# A minibinder at the surface of UreE

UreE is a urease accessory protein, a chaperone that helps deliver nickel to urease, and the version considered here comes from the Bacillaceae. The site comprises one face of a helix, the β-strand beside it and several surrounding loops. The binder is a 71-residue miniprotein that approaches with a small sheet and a helix. All structures and binding effects described here are computed predictions, and none has been measured.

Target sequence: MIIEKVITNLDALGQDEIKRRHMEKVYLESAHLVKRIQRVKTDHGRELGIRLTEPRDLEAGDVLYMDDQNMIVIDVLSDDLLIIRPRSINEMGNIAHQLGNRHLPAQFEGDEMLVQYDYLVEELLEELRIPFTREERKVKQAFRHIGHSHE

Starting binder sequence: GKLYTFTVEFRGDGKVHTLKVAASRSSSGVEMFFTGYDAVEDKHPAAPEDTIAAVASRIQREAKRLLREAQ

Each mutant is made from, and compared with, the parent, meaning the best design up to that point. Mutated residues always belong to the binder, and the residues they touch belong to the target.

## The binder's third strand

The first mutant combines Leu19 to Phe, Ser27 to Asn and Met32 to Arg. Leu19 rests against Ala96, and Ser27 hydrogen-bonds to Glu59. Met32 pairs its backbone with that of Ala106 and lays its side chain on Phe108. Owing to these mutations, the complex is predicted to weaken greatly, and the starting design remains the parent. The mutant has no reliable placement on the target. A charge beside Phe108 or extra bulk against Ala96 could be responsible, but the effects cannot be separated.

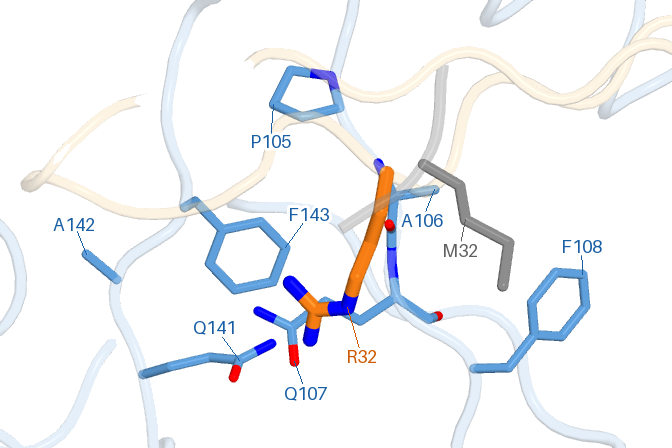
Met32 to Arg, overlaid on the parent's pose near the target's Ala106 and Phe108, with the old side chain gray, the new one orange and target residues blue. Dashes in these pictures mark polar contacts in a single prediction; some don't hold up in repeat predictions, and the text doesn't count them.

The next mutant carries Met32 to Leu, Phe33 to Ile and Tyr37 to Gln. Met32 meets Ala106 and Phe108. Phe33 lies among His103, Leu104, Pro105, His145 and Ile146, while Tyr37 covers Gly93 and His97. Against the parent, this set is predicted to make a far poorer binder, and it is dropped. Its position on the target is uncertain. Two aromatic rings disappear at once, which plausibly removes much of the contact surface.

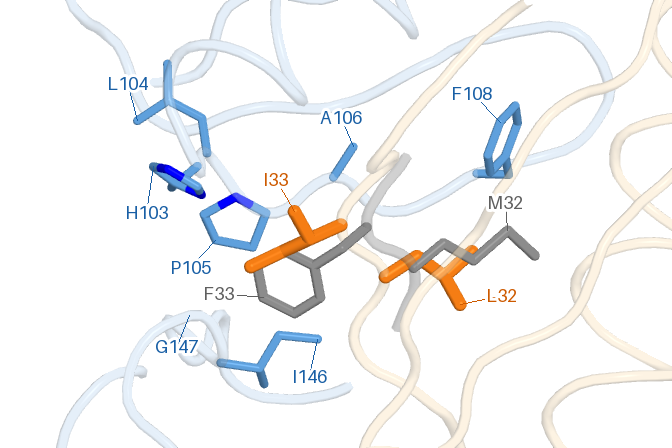
Phe33 to Ile and Met32 to Leu, near the target's His103, Pro105, Ala106 and Phe108.

Val30 to Arg, Glu31 to Asp and Phe34 to Asp come together. Val30 only grazes Gln107 and Gln141. Glu31 lies against Pro105, Phe143 and Arg144 and hydrogen-bonds to the Arg144 backbone. Phe34 fills a pocket lined by Ala96, Leu99, Ala106, Phe108 and Met113. With these mutations, the modelled complex seems much more loosely bound, so the parent stays. No dependable binding geometry emerges. Asp34 is the chief suspect, since a carboxylate in a nonpolar pocket gives up its water and finds no partner.

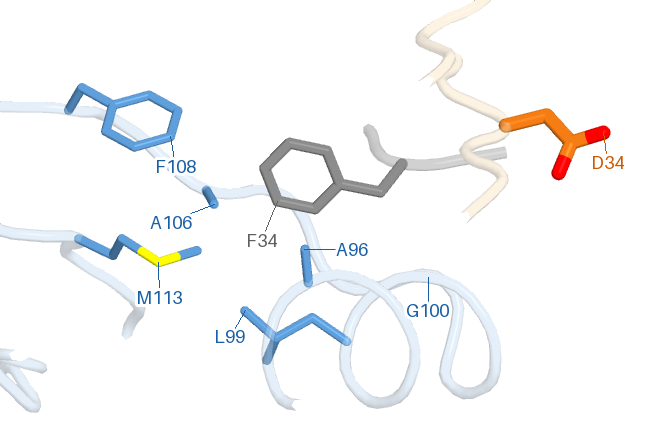
Phe34 to Asp, overlaid on the parent's pose among the target's Ala96, Leu99, Phe108 and Met113.

Phe33 to Tyr adds a hydroxyl to the ring lying between the target's His103 and His145 loops. The prediction marks this as probably a neutral change, and Phe is retained. Tyr keeps the same neighbors and adds hydrogen bonds to the backbone of Arg144, His145 and Ile146. These may simply replace bonds to water, leaving little net gain.

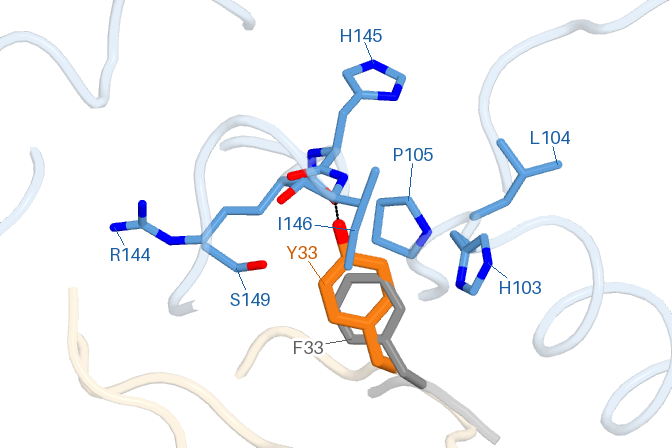
Phe33 to Tyr, beside the target's Pro105, Arg144, His145 and Ile146.

Met32 to Leu is now made alone, at the residue that pairs with Ala106 and touches Phe108. Applied to the parent, it is predicted to favor binding, and this mutant becomes the new parent. Both contacts persist, so no new partner explains the gain. Leu has fewer rotatable bonds than Met and may lose less freedom on binding. The result also suggests that the earlier mutant containing Leu32 suffered from its changes at positions 33 and 37.

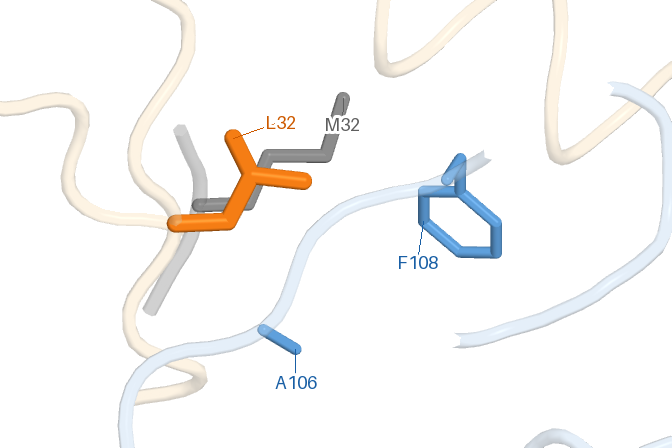
Met32 to Leu, against the target's Ala106 and Phe108.

## The loop before the strand and nearby contacts

Ser27 to Asp is combined with Phe34 to Arg and Gln60 to Ile. In this parent, Ser27 touches Arg56 and hydrogen-bonds to the Asp57 backbone. Phe34 occupies its pocket, and Gln60 leans on Phe108. Owing to the three mutations, the predicted complex weakens sharply, and none is kept. The binder has no well-defined position. A long, charged Arg probably suits the nonpolar pocket poorly, though the other mutations may contribute.

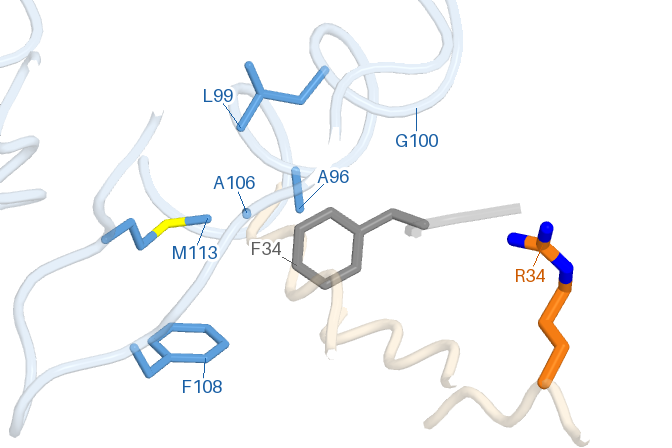
Phe34 to Arg, overlaid on the parent's pose among the target's Ala96, Leu99, Phe108 and Met113.

Another mutant brings Arg25 to Glu, Ser27 to Gly and Glu31 to Leu. Arg25 has no lasting contact, Ser27 meets Arg56 and Asp57, and Glu31 touches Pro105 and Arg144, bonding to the latter's backbone. Against the parent, the trio is predicted to give a better binder, and all three are carried forward.

Leu31 gives up the hydrogen bond but spreads across Pro105, Gln107, Phe143, Arg144 and His145. Glu25 stays clear of the target, and Gly27 makes only glancing contact. The binder's Ser26 gains contact with Gln141 and a bond to the Ala142 backbone, and its Ser28 backbone bonds to Glu59, while its Phe33 loses Ile146. Broader nonpolar burial and a loop relaxed by glycine are both plausible reasons, and no single mutation can take the credit.

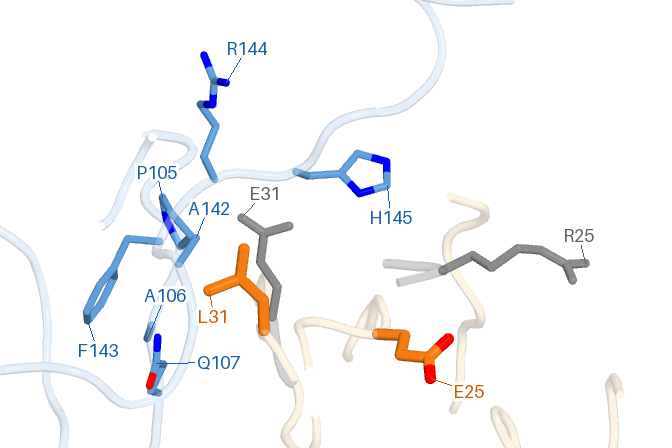
Glu31 to Leu and Arg25 to Glu, with the target's Pro105, Gln107, Phe143, Arg144 and His145.

## Along the target's helix

Gly12 to Leu accompanies Ser24 to Tyr and Tyr37 to Ser. Gly12 and Ser24 just brush Ile89 and His145, respectively, and Tyr37 covers Gly93 and His97. With this combination, the predicted complex seems far more loosely bound, and the parent is unchanged. The mutant cannot be placed with confidence. Ser is probably too small to cover the flat patch at Gly93, and the two enlarged residues may crowd their surroundings.

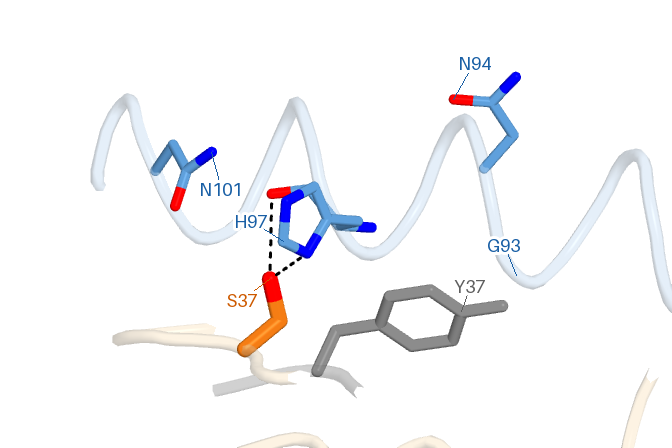
Tyr37 to Ser, facing the target's Gly93, Asn94 and His97.

Gly12 to Ser alone puts a small side chain where the binder skims Ile89. The predicted result is probably a worse binder, so Gly stays. Ser12 now touches Ile89, as do the binder's Ile52 and Val55, but its Asp13 loses both its contact with Asn90 and its bond to that residue's backbone. A side chain at position 12 seems to displace the adjacent loop.

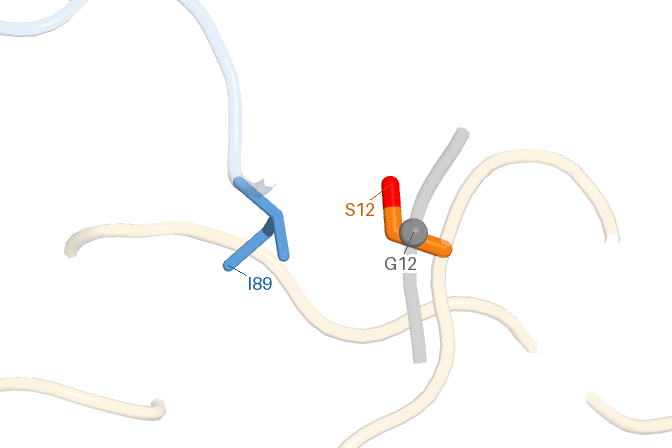
Gly12 to Ser, beside the target's Ile89.

## The surface around the target's Phe108

Ala56 to Gly removes a methyl group that rests on Phe108. Applied to the parent, it is predicted to be binding-neutral, and it is not adopted. Gly56 scarcely reaches the ring. The binder's Ala53 gains Asp111 and its Gln60 bonds to the Phe108 backbone, while its Phe33 loses His145 and its Ile52 loses Arg87. These shifts may roughly cancel.

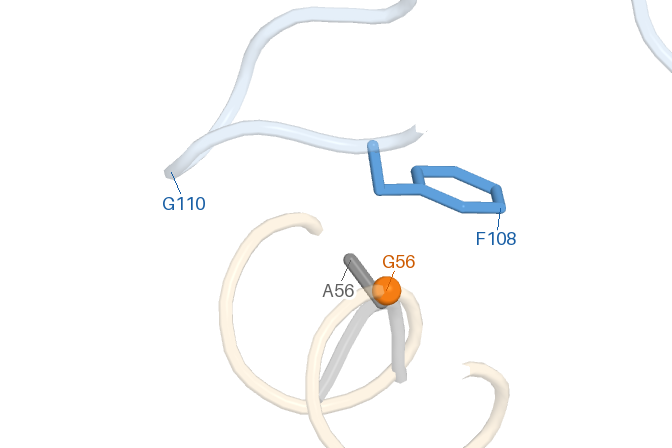
Ala56 to Gly, near the target's Phe108 and Gly110.

Gln60 to Tyr changes another helix residue that leans on Phe108. Owing to this mutation, the modelled complex neither strengthens nor weakens appreciably, and Gln remains. Tyr60 keeps the contact and bonds to the Phe108 backbone, while the binder's Ile52 loses Arg87. The position apparently has room for a ring but gains little from one.

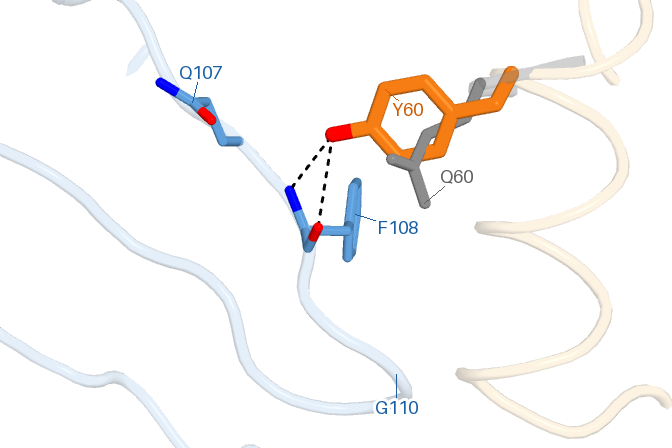
Gln60 to Tyr, near the target's Gln107, Phe108 and Gly110.

Arg11 to Lys, Thr51 to Ile and Ala56 to Lys are made together. Arg11 and Thr51 lie at the fringe of Ile89, and Ala56 sits against Phe108. Against the parent, they are predicted to leave a much poorer binder, and all are discarded. No trustworthy arrangement of the complex is found. A long, charged Lys may not fit where Ala and Gly both do, although it is never tested alone.

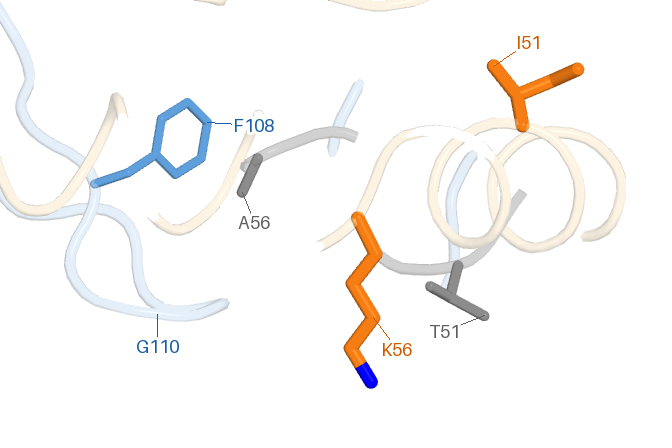
Ala56 to Lys and Thr51 to Ile, overlaid on the parent's pose, with the target's Phe108 and Gly110.

The following mutant has Asp13 to Gly, Phe34 to Lys and Gln60 to Ile. Asp13 hydrogen-bonds to Ser88 and the Asn90 backbone, Phe34 fills the pocket, and Gln60 touches Phe108. With these mutations, the computed complex seems much more loosely bound, and the parent stands. The binding geometry is again unresolved. A charge in the pocket is a likely cause, perhaps compounded by removal of the Asp13 side chain.

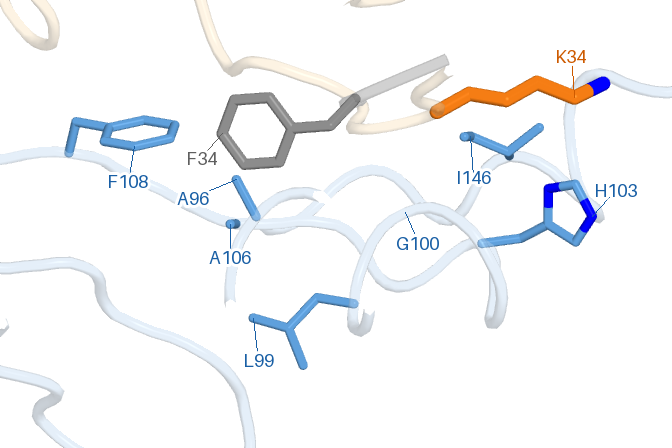
Phe34 to Lys, among the target's Ala96, Leu99, Ala106 and Phe108.

## Across the sheet and its borders

Gly12 to Ala adds just a methyl group at the light contact with Ile89. The prediction points to a probably worse binder, and Gly is kept. Ala12 and the binder's Ile52 now touch Ile89, and its Phe33 regains Ile146. However, its Asp13 trades the Asn90 backbone bond for one to the side chain, and its Phe34 loses Ala106. Since Ser also disturbs that backbone bond, the loop probably depends on glycine's small size or conformational freedom.

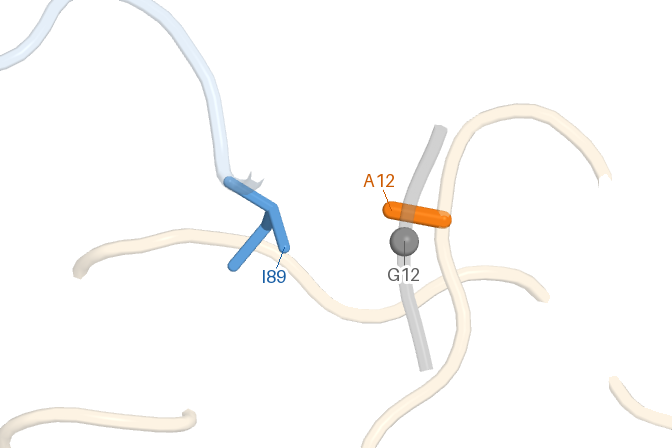
Gly12 to Ala, beside the target's Ile89.

Val16 to Ile is joined by Leu31 to Glu and Leu32 to Met, which restore two starting residues. Val16 has no regular partner, Leu31 spans the patch from Pro105 to His145, and Leu32 meets Ala106 and Phe108. Applied to the parent, the set is predicted to disfavor binding, and it is set aside. Ile16 stays out of contact, and Met32 keeps the same partners. Glu31 recovers its bond to the Arg144 backbone but loses Gln107 and His145. The binder's Ser26 also loses Gln141, while its Phe33 gains His103. The outcome fits a preference for the leucines, without showing how much each contributes.

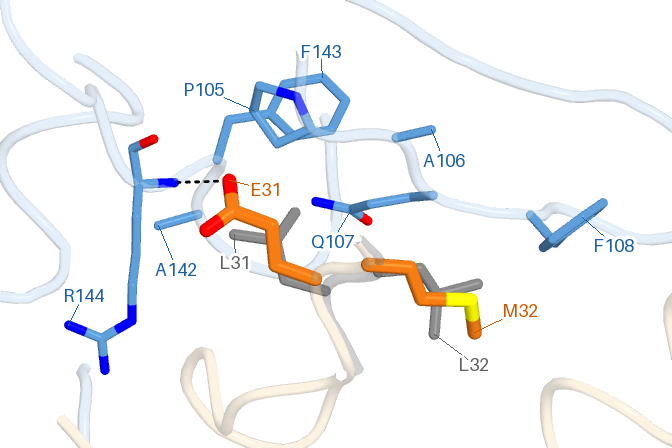
Leu31 to Glu and Leu32 to Met, near the target's Pro105, Ala106, Phe108 and Arg144.

Phe33 to Trp enlarges a ring that now touches Pro105 and His145. With this mutation, the predicted complex holds together about as before, so Phe stays. Trp keeps both contacts and reaches Ile146. This part of the site seems open enough to accept any of the three aromatic residues tried.

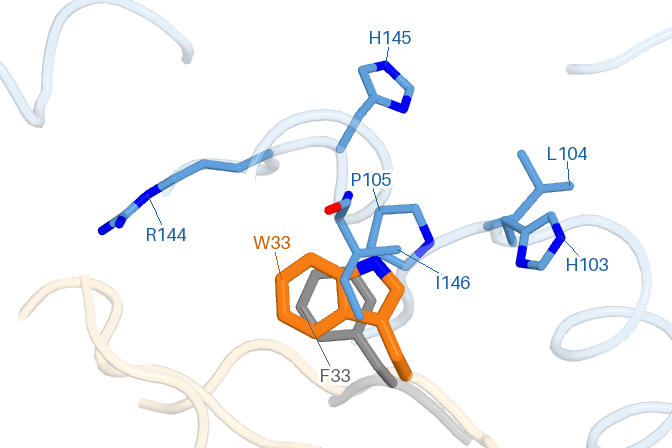
Phe33 to Trp, beside the target's Pro105, His145 and Ile146.

Ile52 to Trp enlarges a helix residue nestled among Pro86, Arg87, Ser88, Met92 and Asp111. Against the parent, it is predicted to make a far poorer binder, and Ile is retained. Trp leaves Arg87 and Ser88, reaches Phe108 and Met113, and bonds to the Asp111 backbone. The binder's Gln60 gains a bond to the Gly110 backbone, but its Phe34 loses Phe108. The indole appears to intrude on the pocket, disturbing the fit of Phe34.

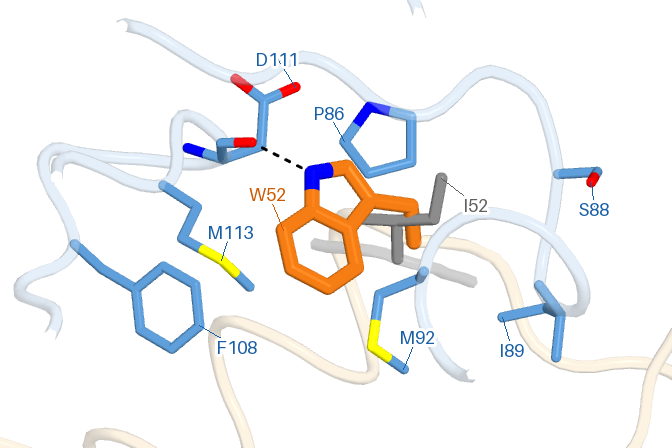
Ile52 to Trp, among the target's Pro86, Met92, Phe108, Asp111 and Met113.

Gly29 to Tyr places a ring at the start of the third strand, where the binder only brushes Gln141. With it, the modelled complex seems more loosely bound, and the mutation is dropped. Tyr29 lies against Lys140 and Gln141, and the binder's Phe33 gains Ile146. Yet the bonds from its Ser26 to the Ala142 backbone and from its Ser28 backbone to Glu59 disappear. The new surface probably comes at the expense of the loop's shape.

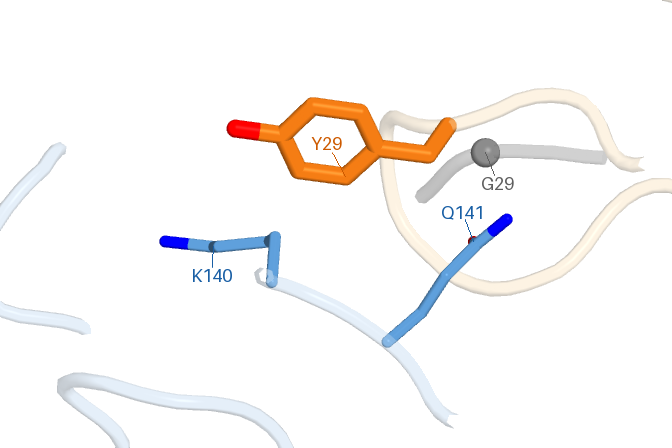
Gly29 to Tyr, beside the target's Lys140 and Gln141.

Phe34 to Ile, Tyr37 to His and Asp50 to Phe are combined. Phe34 fills the pocket, Tyr37 covers Gly93 and His97, and Asp50 makes marginal contact with Ile89. The prediction is of a probably much worse binder, and the parent stays. No convincing placement is obtained. Ile is nonpolar but may underfill the pocket, and His offers less surface than Tyr, though the three effects remain entangled.

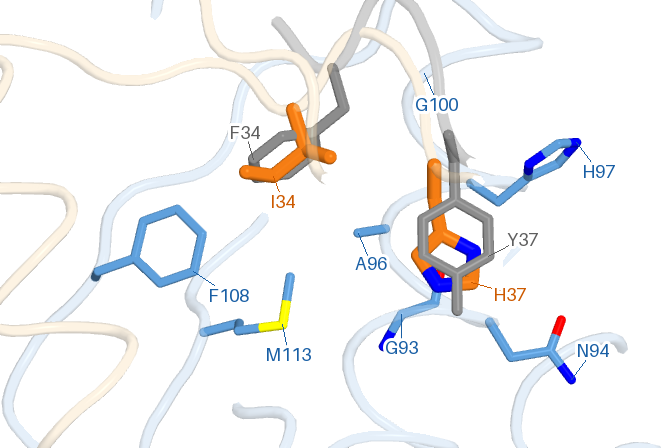
Phe34 to Ile and Tyr37 to His, near the target's Gly93, Ala96, His97 and Phe108.

## The complex as a whole

The best design differs from the start by Arg25 to Glu, Ser27 to Gly, Glu31 to Leu and Met32 to Leu. It is predicted to bind far better, and its interface is modelled with confidence.

Final binder sequence: GKLYTFTVEFRGDGKVHTLKVAASESGSGVLLFFTGYDAVEDKHPAAPEDTIAAVASRIQREAKRLLREAQ

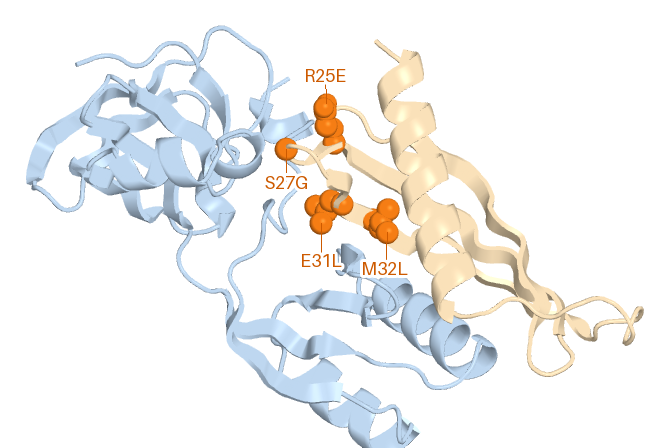
The whole final complex, with the target pale blue, the binder pale orange and the side chains that differ from the start as orange spheres.

## What the target asks of a binder

The predictions favor a nonpolar third strand whose backbone pairs with the target's Ala106. On the binder, they favor Leu32 against the target's Phe108 and, with less direct evidence, Leu31 over the Pro105 patch. Position 33 accepts Phe, Tyr or Trp. Phe34 in the pocket and Tyr37 over the target's helix appear central, since every mutant replacing either is predicted to bind far worse, although each carries other mutations too.

On the binder's helix, the predictions favor Ile over bulky Trp at 52 and a small residue at 56, while 60 takes Gln or Tyr. Around the rim, they favor Gly12 and Gly29, which seem to preserve the hydrogen bonds made by the binder's Asp13, Ser26 and Ser28. They argue against charges in the nonpolar pocket and against added bulk that gains new contacts by disturbing existing ones.